The starting design is a 124-residue nanobody that sits against a patch of helices and loops on the heavy metal resistance protein CzcR from Hyphomicrobiales. All structures and binding effects here are computed rather than measured, and may be mistaken.

Target sequence, possibly one domain of the protein: MLRDENERLRARIDELEHALFRDVSLPIEWRLTVQEARVFGVLVTRSLATRTAILAALYDDLGRDQAEAKIADVFVCKIRKKLKPFGIEIHTRWGEGWYLDEDQRESLRQMLWRPQT

Starting nanobody: QVQLVESGGGLVQPGGSLRLSCAASGFTFGAYSMNWVRQPPGKGLEWVSGIQPFINKKTYADSVEGRFTIIRDNDKKMVYLQMTSLKTEDTAVYYCAREKLRRRRRRRRRLIVEGQGTQVTVSS

Computed backbone of the complex, before any changes:
Amino acid sequence: MLRDENERLRARIDELEHALFRDVSLPIEWRLTVQEARVFGVLVTRSLATRTAILAALYDDLGRDQAEAKIADVFVCKIRKKLKPFGIEIHTRWGEGWYLDEDQRESLRQMLWRPQT
Amino acid sequence: QVQLVESGGGLVQPGGSLRLSCAASGFTFGAYSMNWVRQPPGKGLEWVSGIQPFINKKTYADSVEGRFTIIRDNDKKMVYLQMTSLKTEDTAVYYCAREKLRRRRRRRRRLIVEGQGTQVTVSS
Repeated sequence: MLRDENERLRARIDELEHALFRDVSLPIEWRLTVQEARVFGVLVTRSLATRTAILAALYDDLGRDQAEAKIADVFVCKIRKKLKPFGIEIHTRWGEGWYLDEDQRESLRQMLWRPQT
Repeated sequence: QVQLVESGGGLVQPGGSLRLSCAASGFTFGAYSMNWVRQPPGKGLEWVSGIQPFINKKTYADSVEGRFTIIRDNDKKMVYLQMTSLKTEDTAVYYCAREKLRRRRRRRRRLIVEGQGTQVTVSS
């Protein structure tokens, strides 16, 4: 009961944070395209960015074809290359998805959502 | 284990130049703001310069702005301080420090001095 409610609440928080992330301005120096920025938003707002979550972010809402799972890998590869010079490393969790180091994820969240102003 | 190892200090004449280096290990280097602080003889620690992660925004104390440049190399996990137009008042032990990640929204930034420092002496 409490465990199930906690899981539901965490999922709801992730959805809200990802939606709010769409309004966050990313540094122009990163040169991310709009779609790359959406994928990056999944990496920042979730502890693990699954292929399903990334595909959902790329194709807006409805029923994207699961046969396009490799497109998530392509976008993560592009983002990885663009962000490496800025010290941002994207890690792979075999069979599950991608993630940022937790200290890095927290630091990015603090920087991007300007915590005091 | 977190390590910050400073080097590149020495004896220089006023108007001279030095480049300090800081080698970092044992933590996610790219996640942290990195800073230089110094301790002049007989005095407390004084913040000199800082550089933010991810966008590399640089900041300087008024006393060194225009003379010192902070540089970050994420691939090598190095921070540098390029010092020019050195003055006798720049004499100090210089430390590299990382900024502690904020755990609470209201808490101030905290610098962690973890190395032994490198001595810079500016004298005729």

Residues are numbered sequentially along each chain, not by an antibody scheme. In the binder's first binding loop, CDR1, Thr28 and Tyr32 hydrogen-bond to target Asp101 and Asp103 respectively, while Ala31 lies against target Asp103 and Gln104. In CDR2, Phe54 nestles among target Ile88, Gln104, Ser107, Leu108 and Met111, and Ile55 meets target Pro27 and Met111. In CDR3, Leu101 touches target Asp103, and Arg102 has a backbone hydrogen bond with target Gln110. From the framework, Asn74 touches target Gly87, and Asp75 forms a salt bridge with target Lys84.

## Design 1: T28S

Variant T28S is predicted to behave as an improved binder. Serine is threonine without its methyl group, and it keeps the hydrogen bond to target Asp101 while no longer pressing against that residue. Binder Tyr32 also settles against target Asp103, suggesting that less bulk lets CDR1 seat better. This becomes the best design so far.

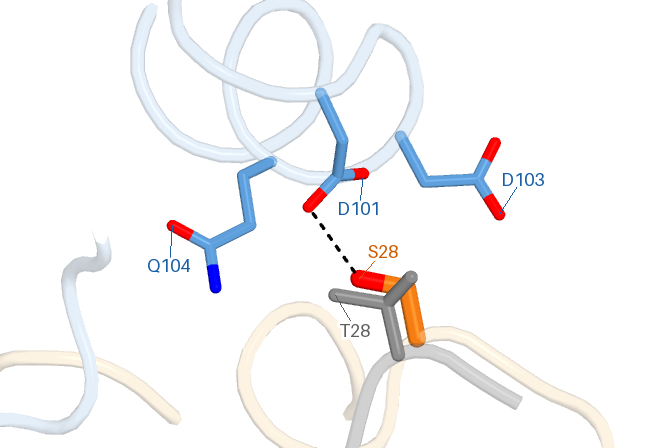
T28S, with the old side chain in gray, the new one in orange, and target Asp101, Asp103 and Gln104 in blue. In every panel, a dashed line is a polar contact in that particular model; some don't hold up in repeat predictions, and the text doesn't count them.

## Design 2: A31Q

The predicted effect of A31Q on binding is severely detrimental. Glutamine still touches target Asp103 and Gln104 but loses alanine's backbone hydrogen bond with target Ser107. Binder Ser28 and Tyr32 also lose their hydrogen bonds to the target's aspartates. The longer side chain probably pries the loop away, and Ala31 stays.

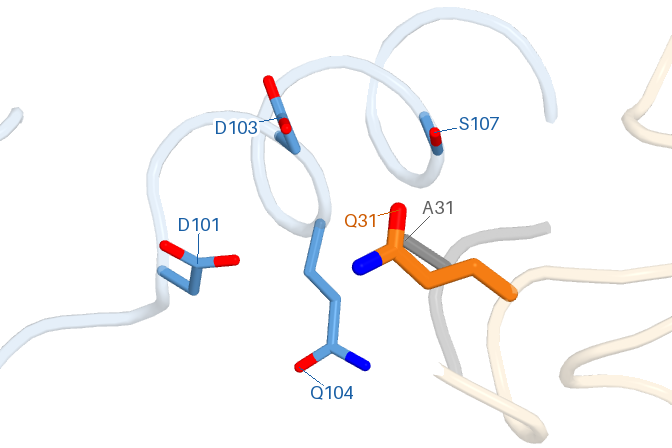
A31Q beside target Asp101, Asp103, Gln104 and Ser107.

## Design 3: G30N

Consider G30N. Relative to the best design so far, predicted affinity is raised. The CDR1 glycine only grazes target Gly87 and Gln104, whereas asparagine rests on Gly87 and hydrogen-bonds to its backbone. A loop glycine leaves its backbone accessible, which suits an amide partner.

Binder Ser28 gains contact with target Asp103, and binder Leu101 with target Ser107. The framework contacts of Asn74 and Asp75 disappear, so a design can lose a salt bridge and still come out ahead. G30N is carried forward.

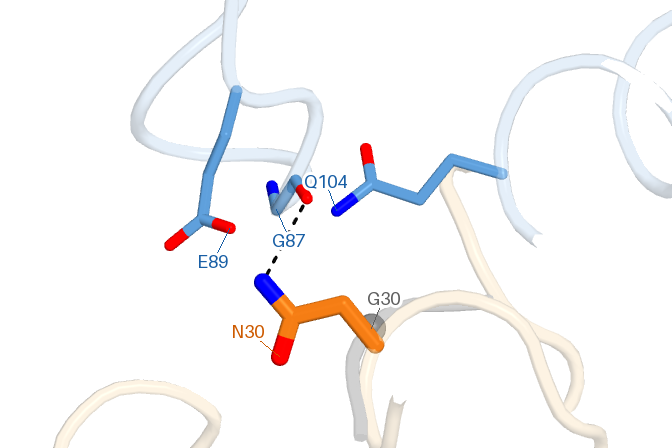
G30N beside target Gly87, Glu89 and Gln104.

## Design 4: N30D/Y32K/L101F

Given N30D/Y32K/L101F, predicted binding drops sharply. The original residues engage target Gly87, Asp103 and Ser107, but the variant cannot be placed reliably, leaving no new contacts to compare. An aspartate near target Glu89 might be repelled, though no single mutation can be blamed. All three are discarded.

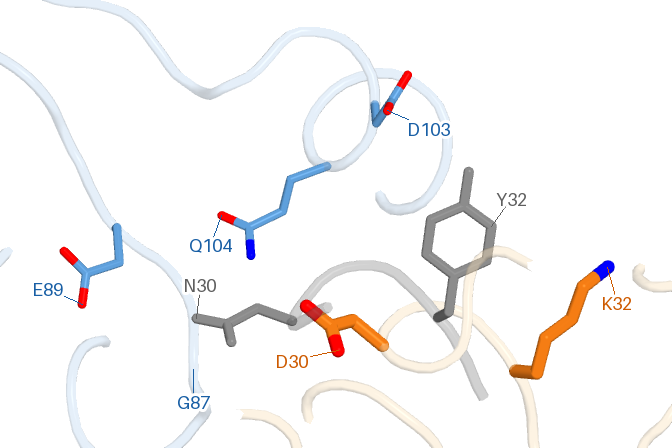
N30D and Y32K beside target Gly87, Glu89, Asp103 and Gln104.

## Design 5: S33A

The computed outcome for S33A, against the best design so far, is a wash. Neither serine nor alanine makes lasting contact with the target from this CDR1 position, so the hydroxyl appears to matter little to binding. Ser33 is retained.

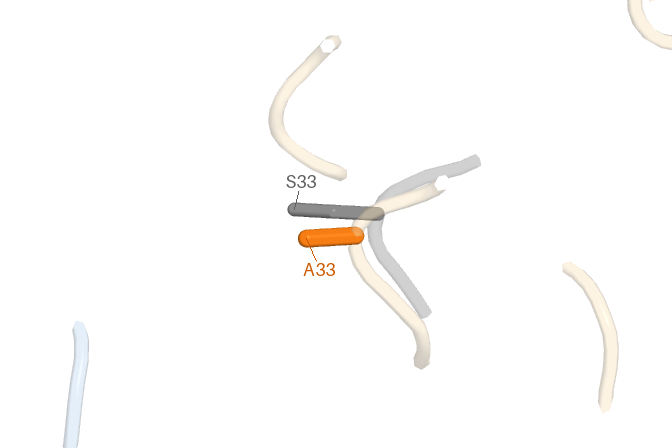
S33A, with no target residue near enough to be drawn.

## Design 6: P53Y

P53Y is a large predicted regression from the best design so far. The proline, just before binder Phe54, only brushes target Ser107 and Met111, and with tyrosine no dependable binding arrangement emerges. There may be no room for a large ring against this helix, since light contact need not mean empty space. The mutation is dropped.

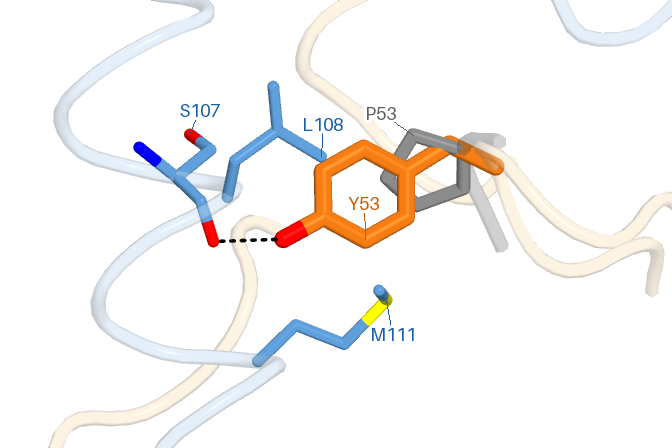
P53Y beside target Ser107, Leu108 and Met111.

## Design 7: I55L

Variant I55L is expected to bind about as well as the best design so far. Isoleucine at this stage rests on target Pro27, and leucine reaches target Glu29 and Phe86 as well. Touching more residues brings no evident benefit here, and the mutation is not kept.

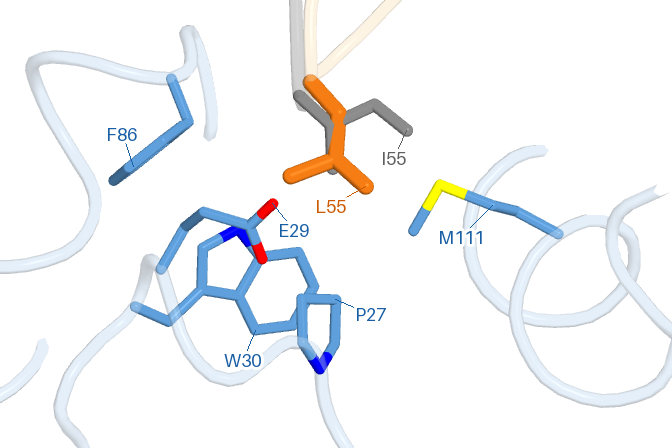
I55L beside target Pro27, Glu29, Trp30, Phe86 and Met111.

## Design 8: S28T/N30G/K58T

The modelled effect of S28T/N30G/K58T is detrimental. Threonine again presses against target Asp101, and glycine gives up the hydrogen bond to target Gly87, which binder Asn74 touches once more. Binder position 58 stays off the interface with either residue. The two reversions are the likely cause, consistent with designs 1 and 3, and the set is rejected.

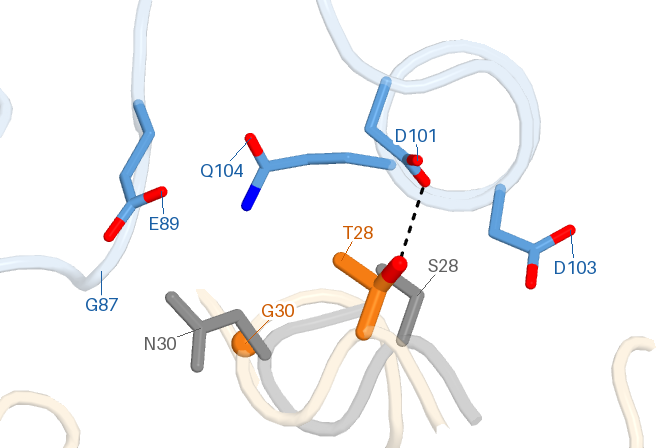
S28T and N30G beside target Gly87, Glu89, Asp101, Asp103 and Gln104.

## Design 9: F54Y

With F54Y, predicted affinity is neither raised nor lowered. Tyrosine occupies the same largely hydrophobic pocket, formed around target Ile88, Leu108 and Met111. It gains a hydrogen bond to target Ser107, while the backbone hydrogen bond with target Trp30 goes. The exchange seems roughly even, and Phe54 stays.

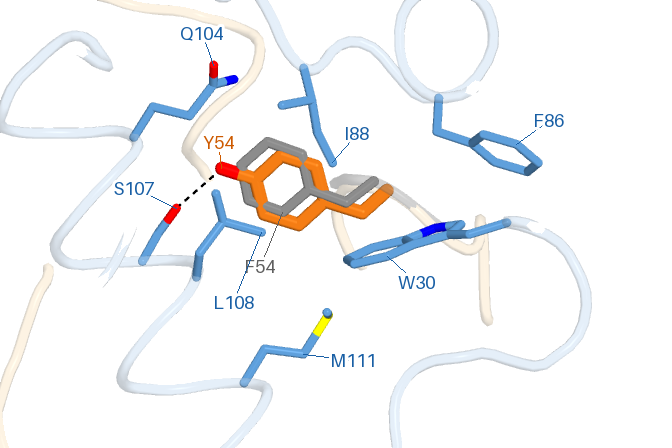
F54Y among target Trp30, Ile88, Gln104, Ser107, Leu108 and Met111.

## Design 10: S28M

Given S28M, predicted binding drops. Methionine lies against target Asp101 and Gln104 but cannot reproduce serine's hydrogen bond to Asp101. A long nonpolar side chain is probably a poor substitute for a hydroxyl beside a carboxylate. Ser28 remains.

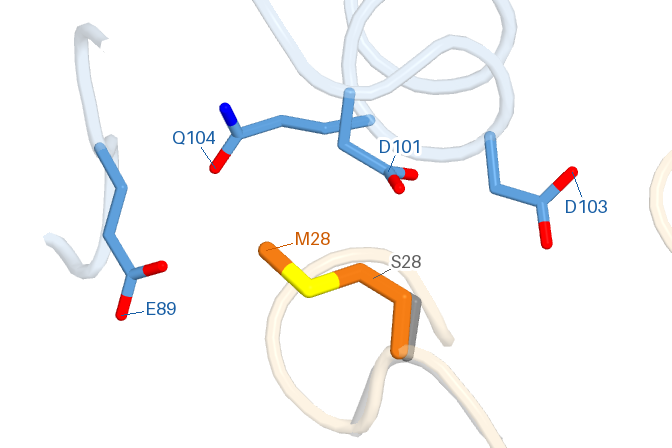
S28M beside target Glu89, Asp101, Asp103 and Gln104.

## Design 11: N30G/F54Y/I55V

For N30G/F54Y/I55V, the predicted outcome is a wash against the best design so far. Glycine loses the hydrogen bond to target Gly87, tyrosine adds one to target Ser107, and valine keeps the contact with target Pro27.

Elsewhere, binder Ser28 releases target Asp101 and Asp103, and binder Ala31 also leaves Asp103. Binder Asn74 meanwhile touches target Gly87 and hydrogen-bonds to the backbone of target Pro85. Gains and losses may cancel, so a level result does not show that each mutation is harmless. None is adopted from this design.

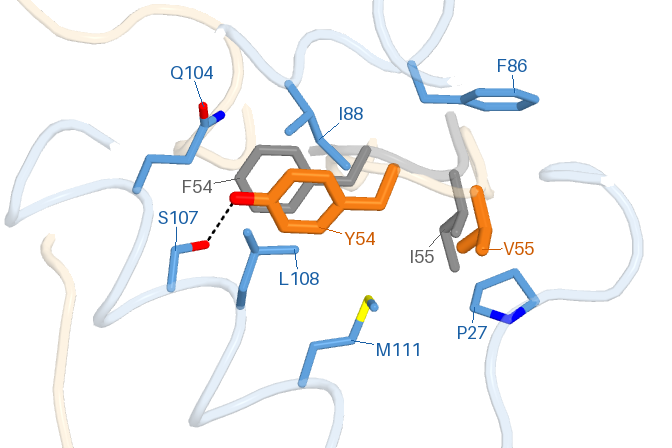
F54Y and I55V among target Pro27, Ile88, Ser107, Leu108 and Met111.

## Design 12: L101H

L101H is a computed step back from the best design so far. Leucine lies along the target helix at Asp103 and Ser107, while the more polar histidine only skims Glu106, Ser107 and Gln110 on that helix. Binder Tyr32 also loses its close fit against target Asp103, so the leucine may help seat CDR1. Leu101 is kept.

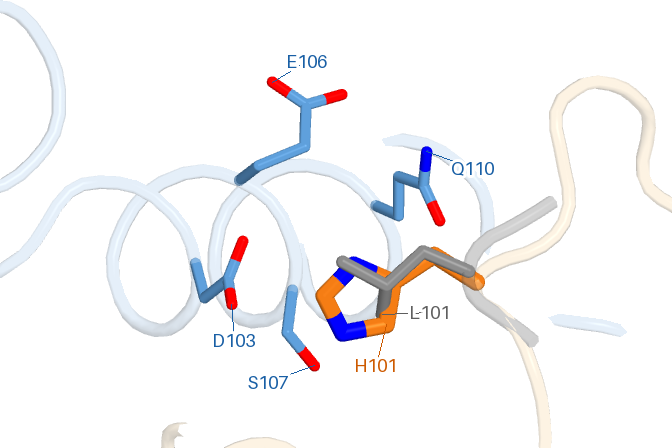
L101H beside target Asp103, Glu106, Ser107 and Gln110.

## Design 13: A31K

Variant A31K is modelled as a badly compromised binder. Lysine loses alanine's contacts with target Asp103, Gln104 and Ser107 and hardly reaches target Asp101. The nanobody shifts, bringing its Gln52, Ile55 and Asn56 against target Met111, Trp30 and Phe86 respectively, but breaking the hydrogen bonds of its Ser28 and Tyr32.

A positive charge might seem suited to this acidic patch, yet lysine and neutral glutamine both fare poorly, which points to size as the problem. Ala31 stays.

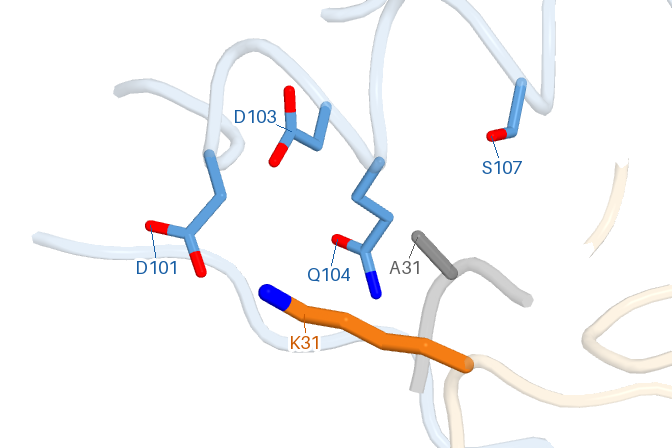
A31K beside target Asp101, Asp103, Gln104 and Ser107.

## Design 14: S28N

The expected effect of S28N on binding is unfavorable. Asparagine preserves the hydrogen bond to target Asp101 but leans on that residue instead of target Asp103. Threonine and methionine also lean on target Asp101, and all three trail serine, suggesting that the position needs smallness as well as a hydrogen bond. Ser28 is retained.

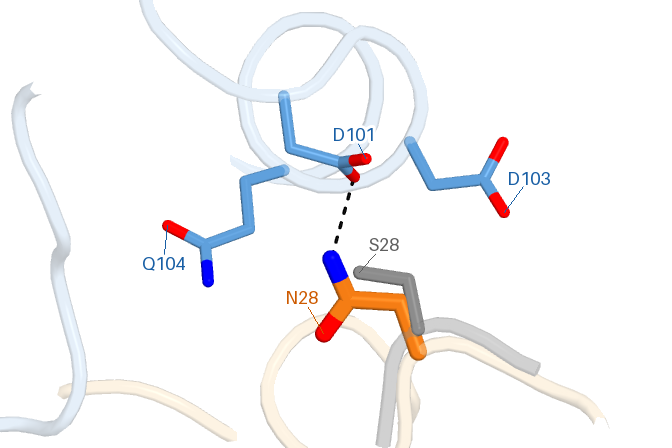
S28N beside target Asp101, Asp103 and Gln104.

## Design 15: N30K/I55M/R102N

Consider N30K/I55M/R102N. Predicted affinity falls far below that of the best design so far. Lysine trades the hydrogen bond to target Gly87 for a salt bridge with target Glu89, methionine adds contact with target Met111, and asparagine keeps the backbone hydrogen bond with target Gln110. Binder Arg103 now touches target Glu106, but binder Ser28 loses its bond to target Asp101.

The lost CDR1 hydrogen bonds may matter most, although the contacts do not fully explain so large a fall or single out one mutation. The set is discarded.

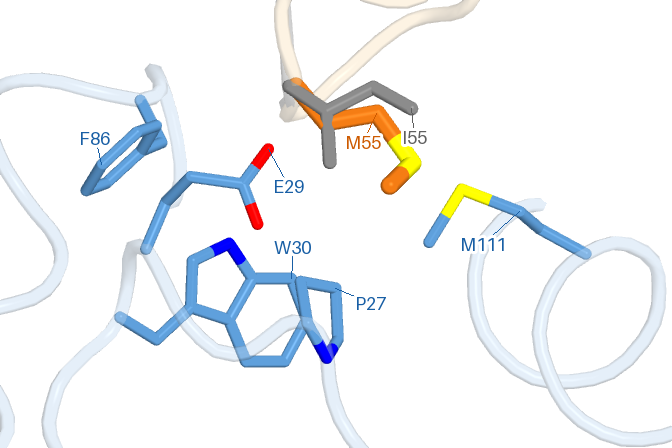
I55M beside target Pro27, Glu29, Trp30, Phe86 and Met111.

## Design 16: P53A/I55V/K100E

Given P53A/I55V/K100E, predicted binding rises. Alanine, like the proline it replaces, only grazes target Met111. Valine keeps the contact with target Pro27 and adds target Glu29, with which binder Asn56 gains a backbone hydrogen bond. Position 100 in CDR3 has no persistent target contact before or after.

Smaller side chains may let CDR2 settle closer, but this design alone cannot divide the credit. All three mutations are carried forward.

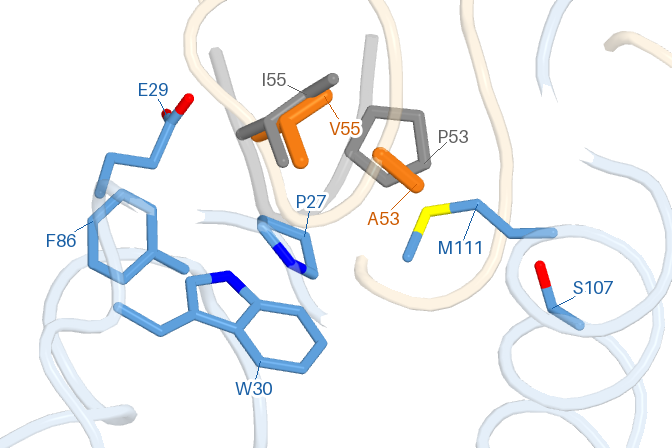
P53A and I55V beside target Pro27, Glu29, Trp30, Phe86, Ser107 and Met111.

## Design 17: I112L

The predicted outcome for I112L is a draw with the best design so far. The position lies near the end of CDR3, where neither side chain consistently reaches the target. Ile112 stays.

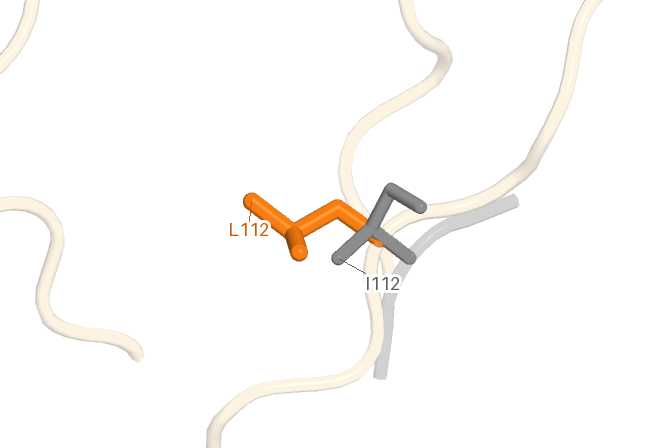
I112L, with no target residue close enough to appear.

## Design 18: V55I

V55I is a predicted regression from the best design so far. Isoleucine touches target Pro27, Trp30 and Met111 but leaves target Glu29, and binder Asn56 loses its backbone hydrogen bond there.

This reversal isolates a contribution from valine in the presence of binder Ala53 and Glu100. Leucine reaches target Glu29 without benefit in design 7, so valine's advantage probably lies in permitting the neighboring hydrogen bond. Val55 is kept.

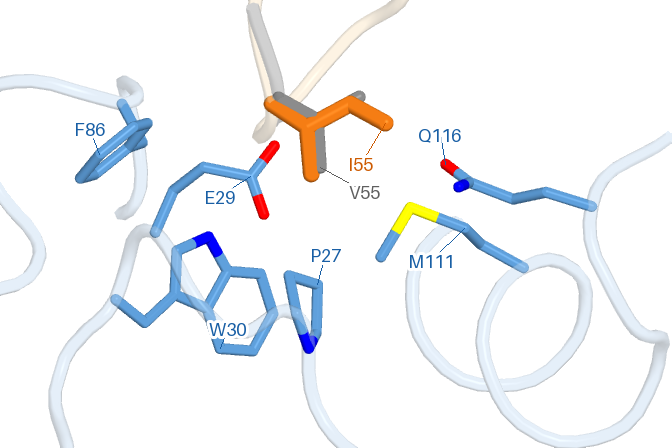
V55I beside target Pro27, Glu29, Trp30, Phe86 and Met111.

## The final design

The best design overall is design 16, which carries T28S/G30N/P53A/I55V/K100E and is predicted to bind far better than the start.

Final nanobody: QVQLVESGGGLVQPGGSLRLSCAASGFSFNAYSMNWVRQPPGKGLEWVSGIQAFVNKKTYADSVEGRFTIIRDNDKKMVYLQMTSLKTEDTAVYYCAREELRRRRRRRRRLIVEGQGTQVTVSS

Its interface is modelled with confidence. Alongside the CDR1 and CDR2 contacts, binder Leu101 rests on target Ser107, and binder Arg102 and Arg109 both hydrogen-bond with target Gln110. Binder Arg102 also lies near target Arg114, a possible source of repulsion.

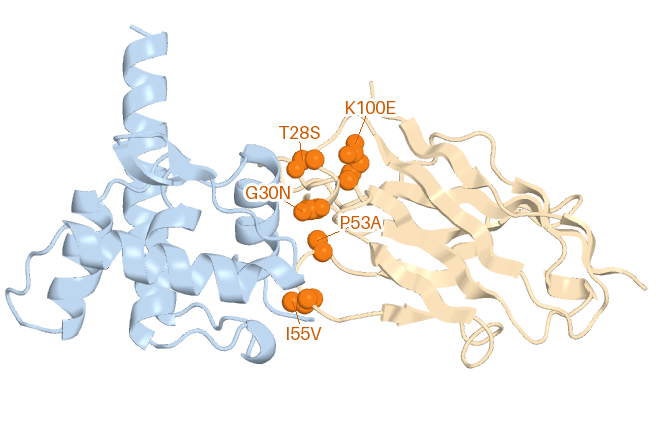
The final complex, with the target in pale blue, the binder in pale orange and the side chains that differ from the start as orange spheres.

## What this target wants

The predictions favor a closely seated CDR1, with a small hydrogen-bonding serine at 28 for target Asp101, an asparagine at 30 for the backbone of target Gly87, and a compact alanine at 31. Binder Tyr32 holds target Asp103, though it is never varied alone. In CDR2, they favor an aromatic ring at 54, either phenylalanine or tyrosine, in the pocket around target Ile88, Leu108 and Met111. Beside it, with alanine at 53, valine at 55 is preferred to isoleucine at target Pro27 and Glu29. In CDR3, nonpolar leucine at 101 suits the target helix better than histidine.

The predictions argue against long side chains at binder position 31, a bulky ring at 53, and residues larger than serine at 28. Extra contacts, even a salt bridge, bring no predicted gain in designs that give up CDR1's hydrogen bonds.